Engineer: How does a nanobody grip a mostly helical surface where greasy side chains lie among charged ones? The target is a 50S ribosomal protein L7ae-like protein from Clostridia.

Target sequence: MESLKTAKKVVGCKQTRRAIQEGRASVLFLADDADPMLTAPLALEATMQGIEIVRAPTMTALGRHCGISVSAACAAIVR

Starting nanobody: QVQLQESGGGLVQAGGSLRLSCAASGTFSIFDYMGWYRQAPGKERELVAGIDKGGETIYADSVKSRFTISRDNAKNTVYLQMNSLKPEDTAVYYCAALRLTPKIKGYWGQGTQVTVSS

A model of the two together, with the target as the first chain:
């Protein structure tokens, strides 16, 4: 989680999905209190590609770890 | 060990219907999420429909009102009823399933071809 603040990343599920589809994502972050219908498709794609999945307890916590002032349902470290 | 097997694909005329089934074997546990994805030649795999274990569903805009996803937890099976089929629905359709606990693990089927002729 600490590395997410300084890493090259995308935040938000639309940008995260695109990064996964384009093969640019190395780690996927998902908030446990996010809507599972939003996050489950991302988790499925990540598991197919062998992308590590890291869970945050809340969207607020994930947003904070990304260094933003708003909550986030998903984020990814990118190459 | 865990395997997903799709069935029900085939060739159909535009305006027709097909029902896809996907049965899981090698486990008695129900999945947290199951879904259908499709991939046409030269295109990226896209979500078609998904359903969680509580029955909540999502659909791609392109298939809303025409396709219905459902699941039978006792049989560990997910279905996709496809009505009013169009040539642009032609693709390989993949079943997918997700387990969230104890660790996140995803499973994919081998795919079934759906071809819609005009």
């Amino acid at each position: 989680m600490e590395s997410l603040k300084t890493a090259k990343k995308v935040v938000g599920c639309k940008q995260t999905r695109r990064a996964i589809q384009e093969g640019r994502a190395s780690v996927l972050f998902l908030a446990d209190d996010a809507d599972p219908m939003l996050t489950a498709p991302l988790a499925l794609e990540a598991t197919m590609q062998g992308i590590e999945i890291v869970r945050a307890p809340t969207m607020t916590a994930l947003g904070r770890h990304c260094g933003i002032s708003v909550s986030a349902a998903c984020a990814a470290i990118v190459r | 060990q865990v395997q997903l097997q799709e069935s029900g694909g085939g060739l159909v005329q535009a305006g027709g219907s097909l029902r896809l089934s996907c049965a899981a074997s090698g486990t008695f546990s129900i999945f947290d999420y199951m879904g259908w994805y499709r991939q046409a030649p030269g295109k990226e795999r896209e979500l078609v429909a998904g359903i969680d274990k509580g029955g909540e569903t999502i659909y791609a805009d392109s298939v809303k009102s025409r396709f219905t996803i459902s699941r039978d937890n006792a049989k560990n099976t997910v279905y996709l009823q496809m009505n009013s089929l169009k040539p642009e629905d032609t693709a390989v359709y993949y079943c997918a399933a997700l387990r969230l606990t104890p660790k996140i693990k995803g499973y994919w089927g081998q795919g079934t071809q759906v071809t819609v002729s005009s």

Analyst: It has to cover the nonpolar patch while accommodating the charges around it. No binder here has been made or tested; all structures and binding effects are predictions. Numbering is sequential along each chain, not by an antibody scheme. Every substitution is in the binder, and each mutant is compared with the parent sequence, the best design so far.

Engineer: Is I104→V with Y107→W, both in CDR3, likely to make the binder stickier?

Analyst: No, likely unchanged, so neither is kept. Valine rests against the target's strand residues I53 and R55 just as isoleucine does, and neither aromatic ring at 107 makes lasting contact.

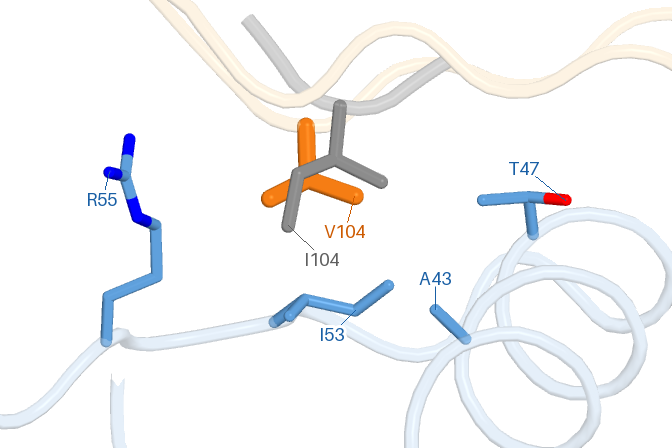
I104→V beside target I53 and R55, with the old side chain gray, the new one orange and target residues blue. In every panel, a dashed line is a polar contact in that particular model; the discussion ignores those that don't recur across predictions.

Engineer: Y33→W in CDR1 with L98→V in CDR3 would impair recognition. True?

Analyst: Not true; predicted recognition improves, and both enter the parent sequence. Tryptophan keeps tyrosine's contacts with target M37, A40 and P41 but leaves L44. The shorter valine keeps target A40 and L44 but leaves A43. Meanwhile, binder L100 reaches target P36, and the binder's P102 backbone hydrogen-bonds to target R55. CDR3 may be settling better, though this mutant cannot separate the two substitutions.

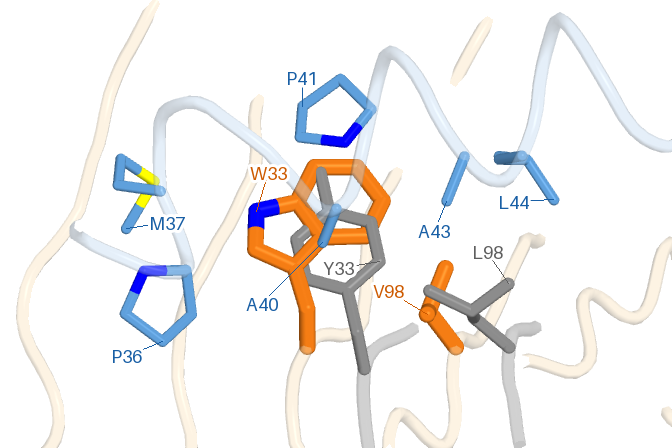
Y33→W and L98→V among target M37, A40, P41, A43 and L44.

Engineer: Explain what L100→P, I104→T and Y107→G in CDR3 do to binding.

Analyst: They severely impair predicted binding and are dropped. In the parent sequence, L100 touches target P36 and hydrogen-bonds through its backbone to target R55, I104 meets target I53 and R55, and Y107 grazes target L44. The mutant has no reliable bound arrangement. Proline restricts the backbone and removes its NH, but any of the three could be responsible.

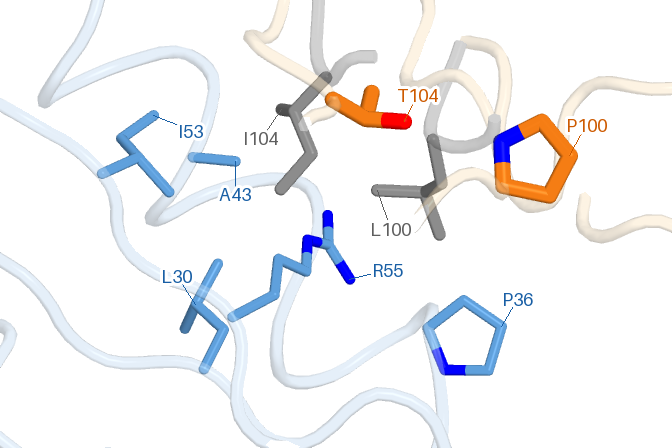
L100→P and I104→T with target P36, I53 and R55.

Engineer: Would D52→T in CDR2 make it stickier?

Analyst: Yes, likely stickier, and it is carried forward. Both side chains lie against target M37, but aspartate also puts a negative charge near the target's loop residue D35. Neutral threonine plausibly relieves that repulsion while keeping the methionine contact.

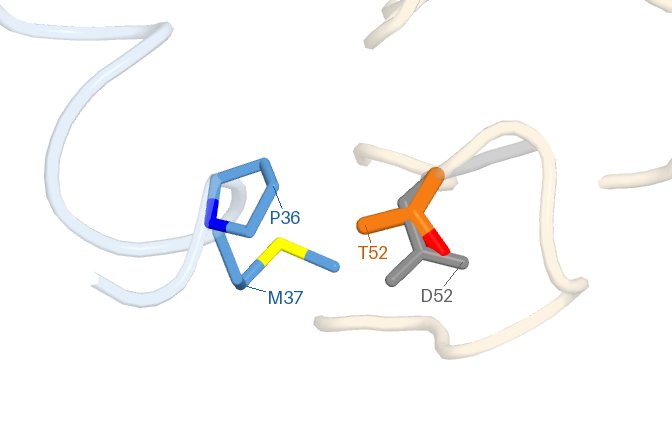
D52→T near target P36 and M37.

Engineer: A97→D in CDR3 would impair recognition. True?

Analyst: True, predicted recognition suffers greatly, so alanine stays. It only brushes target L44, and aspartate finds no stable partner. A new backbone hydrogen bond from binder T101 to target R55 is no rescue. The contacts don't explain the loss; perhaps a charge at the loop's base disturbs its shape.

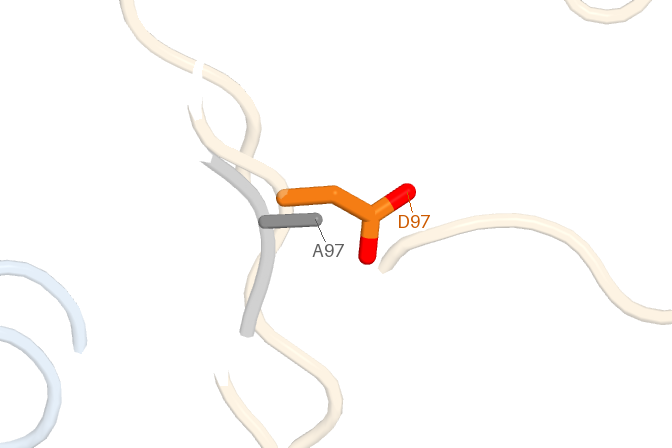
A97→D, with no target residue close enough to draw.

Engineer: What does L100→V in CDR3 do to binding?

Analyst: It impairs modelled binding and is dropped. Leucine's contact with target P36 and its backbone bond to target R55 give way to a faint touch on R55. Binder W33 also loses target P41, and binder T52 loses target M37, although binder I104 gains target L30. Valine may be too short to anchor the loop.

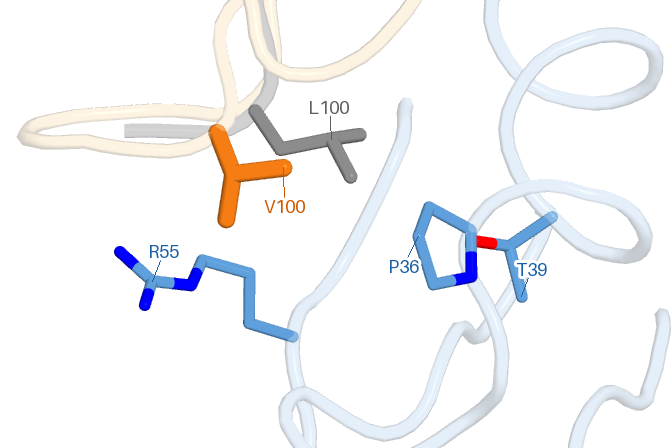
L100→V near target P36, T39 and R55.

Engineer: Is G106→V in CDR3 likely to make it stickier?

Analyst: No, likely unchanged, and glycine stays. Valine turns glancing contacts with target L44 and T47 into real packing. The binder's framework Y37 gains a hydrogen bond to target E45, and its I104 reaches target A43. These additions bring no clear predicted benefit.

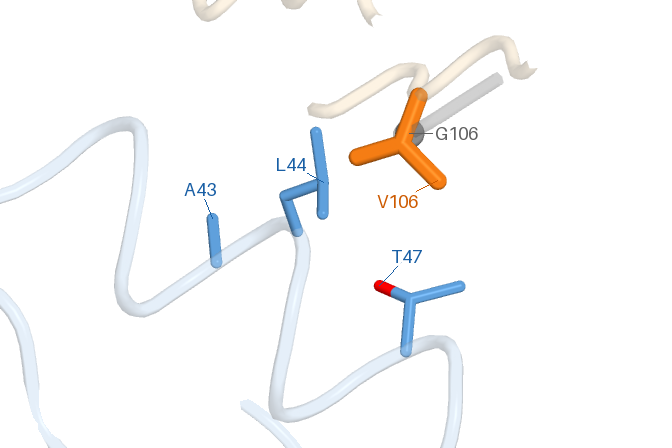
G106→V beside target A43, L44 and T47.

Engineer: A97→S in CDR3 would impair recognition. True?

Analyst: Not true; computed recognition stays steady, and the parent sequence stands. Serine skims target L44 as alanine does. A small polar group is tolerated, suggesting that aspartate's trouble is its charge or extra size.

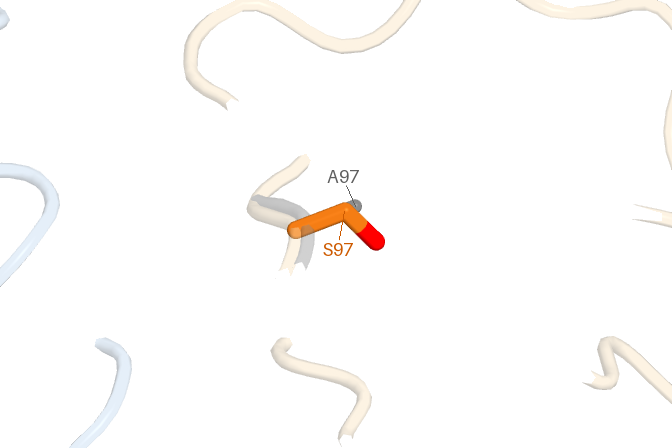
A97→S, with no target residue near enough to show.

Engineer: Explain what K103→A in CDR3 does to binding.

Analyst: It leaves predicted binding about the same and is not adopted. Lysine and alanine both have only marginal contact with target R55, so the positive charge seems to matter little here.

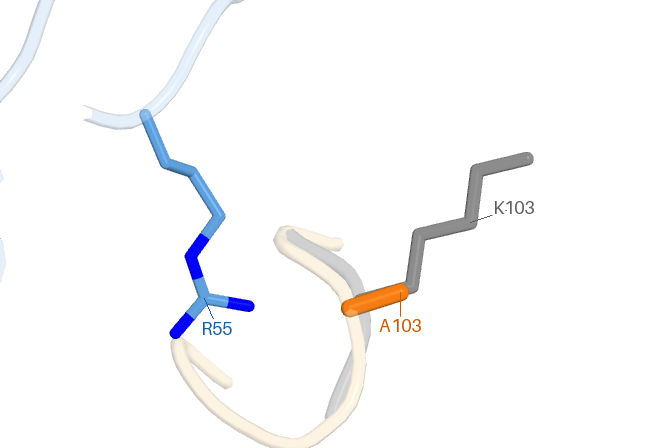
K103→A near target R55.

Engineer: Would A96→M, at the start of CDR3, make the binder stickier?

Analyst: No, likely far less sticky, so it is discarded. Methionine keeps alanine's contact with target L44 and extends to M48, but binder V98 loses target A40 and binder L100 loses target P36. The extra bulk probably props the loop away from the helix.

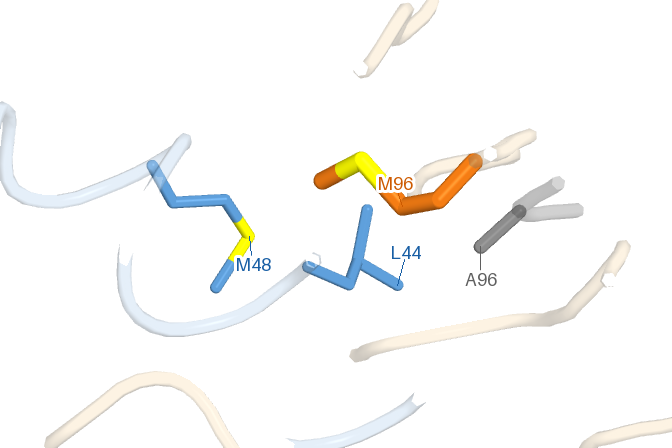
A96→M beside target L44 and M48.

Engineer: G50→H and T57→Q in CDR2, with A97→P in CDR3, would impair recognition. True?

Analyst: True, predicted recognition falls sharply, and none is kept. The original G50 and T57 graze target M37, and A97 grazes target L44. The mutant's placement is too uncertain to assign contacts. Crowding by histidine or backbone strain from proline is conceivable, but neither is isolated.

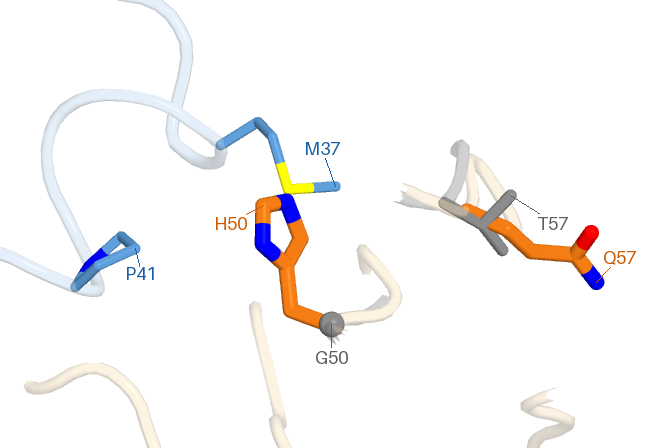
G50→H and T57→Q, laid onto the parent sequence's pose, near target M37 and P41.

Engineer: What does A96→L in CDR3 do to binding?

Analyst: It greatly impairs predicted binding, so alanine remains. Alanine fits against target L44, whereas the leucine mutant yields no trustworthy complex. Taken with methionine, this suggests room for only a small side chain, however greasy the facing residue.

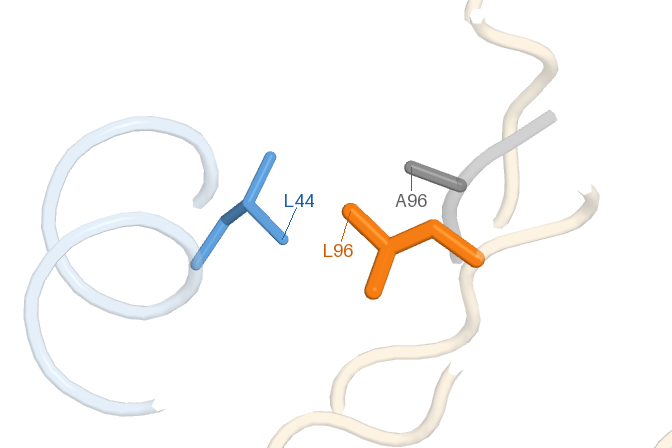
A96→L next to target L44.

Engineer: Is reverting CDR1 with W33→Y likely to make it stickier?

Analyst: No, likely less sticky, and tryptophan stays. Tyrosine holds target M37 and A40 but loses P41, while binder I104 picks up target L30. This isolates position 33 and supports a contribution from tryptophan, whose broader ring probably covers the helix better.

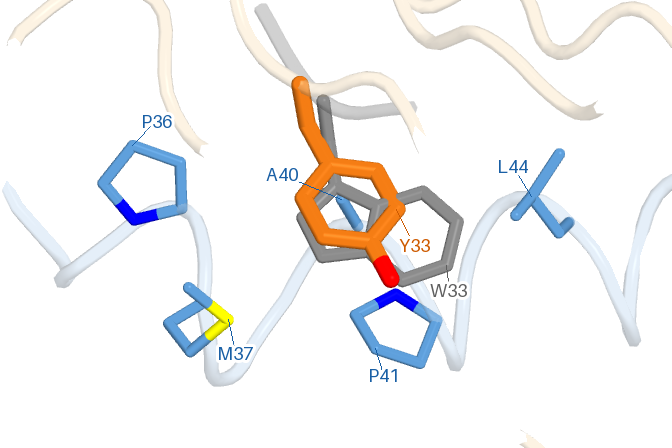
W33→Y facing target M37, A40 and P41.

Engineer: I58→G in CDR2 would impair recognition. True?

Analyst: Not true; modelled recognition improves, and glycine joins the parent sequence. It gives up most of isoleucine's contact with target M37. In exchange, the binder's framework engages: Y37 packs against and hydrogen-bonds to target E45, and L47 meets target P41. Removing bulk may let the nanobody sit closer.

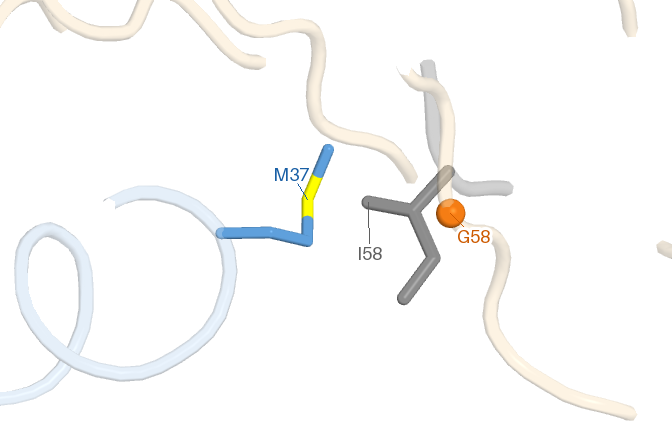
I58→G beside target M37.

Engineer: Explain what G106→V in CDR3 does in this new background.

Analyst: It leaves computed binding unchanged and again is not kept. Where glycine just brushes target L44, valine presses on L44 and T47, but the binder's P102 backbone loses its bond to target R55. There is evidently room here, yet nonpolar filling gives no net gain.

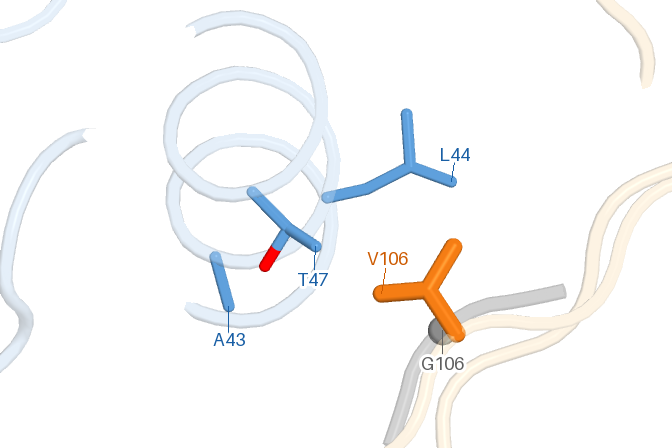
G106→V with target A43, L44 and T47.

Engineer: Would I104→V alone, in CDR3, make it stickier?

Analyst: No, likely unchanged, so isoleucine stays. Either residue lies on target I53 and R55. A backbone bond to that arginine shifts from binder P102 to T101, and binder Y37 lets go of target E45. That loss has little predicted cost, so the E45 bond alone probably doesn't explain the benefit of I58→G.

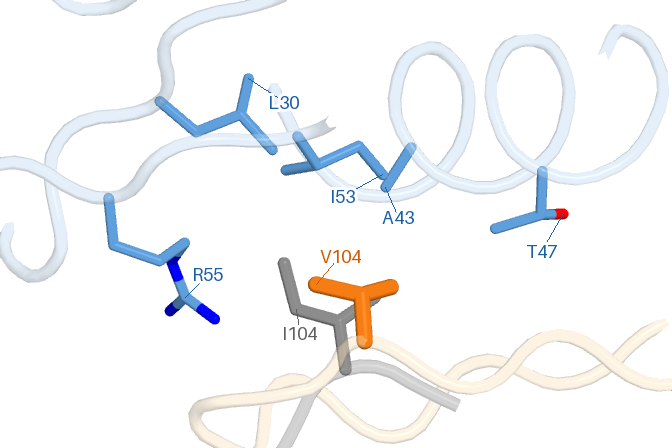
I104→V against target I53 and R55.

Engineer: W33→L in CDR1 would impair recognition. True?

Analyst: True, predicted recognition is badly impaired, and leucine is rejected. It touches the same target residues, M37, A40 and P41, so the contacts alone don't explain this. With tryptophan ahead of tyrosine and far ahead of leucine, a broad, flat surface seems to matter.

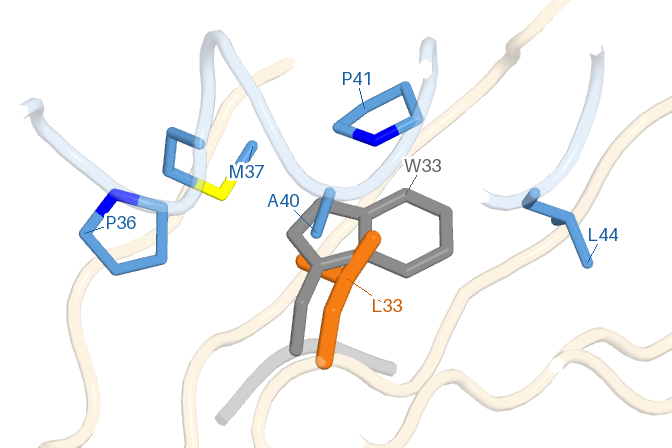
W33→L facing target M37, A40 and P41.

Engineer: What does L100→K in CDR3 do to binding?

Analyst: It impairs predicted binding, so leucine stays. Lysine preserves the backbone bond to target R55 but trades packing on target P36 for a hydrogen bond to the target's D32 backbone. Binder W33 shifts from target P41 toward P36 and L44, binder V98 gains target A43, and binder Y37 loses target E45. Valine also loses P36, suggesting that position 100 needs nonpolar reach.

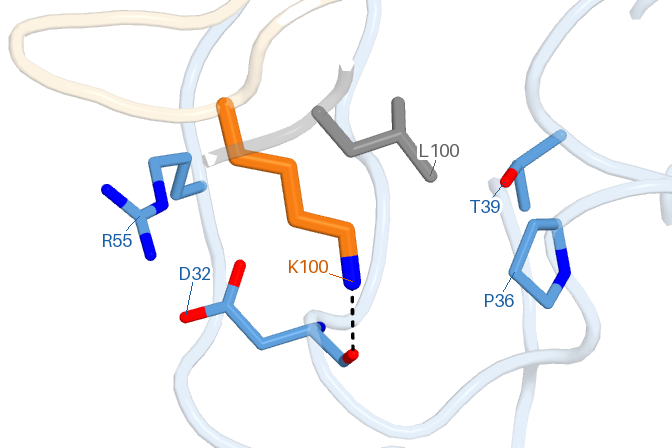
L100→K among target D32, P36, T39 and R55.

Engineer: Are L100→F, P102→G and G106→Q, all in CDR3, likely to make the binder stickier?

Analyst: Yes, likely stickier, and all three are kept. Phenylalanine retains leucine's contact with target P36 and adds T39 and A40. Positions 100 and 102 both keep their backbone bonds to target R55. Glutamine, replacing a glycine that hardly reaches the helix, lies along target A43 and L44 and hydrogen-bonds to target T47 and the L44 backbone. Binder W33 also gains target P36 and L44. A wider ring and an amide plausibly suit these spots, but the credit belongs to the set.

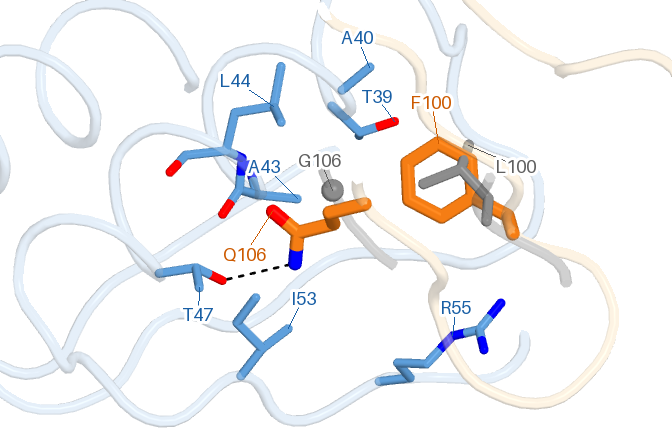
L100→F and G106→Q along target T39, A40, A43, L44, T47 and R55.

Engineer: Which design is best overall?

Analyst: That last mutant, carrying Y33→W, D52→T, I58→G, L98→V, L100→F, P102→G and G106→Q. Its predicted binding is far better than the starting nanobody's, and its interface is modelled with confidence.

Final sequence: QVQLQESGGGLVQAGGSLRLSCAASGTFSIFDWMGWYRQAPGKERELVAGITKGGETGYADSVKSRFTISRDNAKNTVYLQMNSLKPEDTAVYYCAAVRFTGKIKQYWGQGTQVTVSS

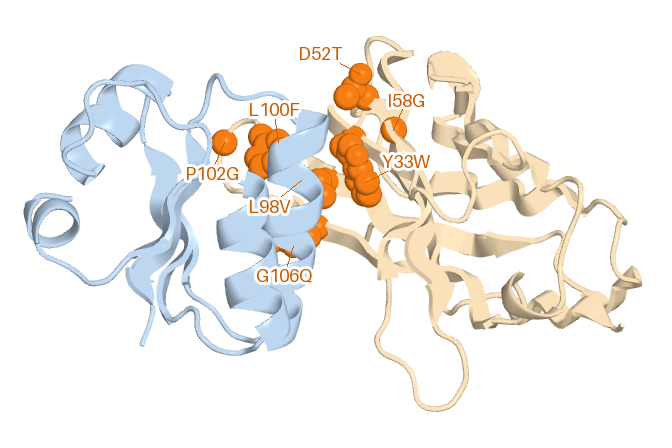
The whole final complex, with the target pale blue, the binder pale orange and side chains that differ from the start as orange spheres.

Engineer: What does this target want from a binder?

Analyst: The predictions favor nonpolar coverage of its helical face from P36 to M48. On the binder, that means tryptophan at 33 and a large hydrophobic side chain at 100, supported by V98 and the framework's Y37, L47 and W108. At the edges, the best design offers CDR3 backbone hydrogen bonds to target R55 and a glutamine at 106 for target T47, though glutamine's separate value is unknown.

They also favor small residues at binder positions 58, 96 and 97, and a neutral one at 52, near target D35. They disfavor bulk at 96, aspartate at 97, a smaller side chain at 33, and valine or lysine at 100. Added contacts are not enough when they come at the expense of that central fit.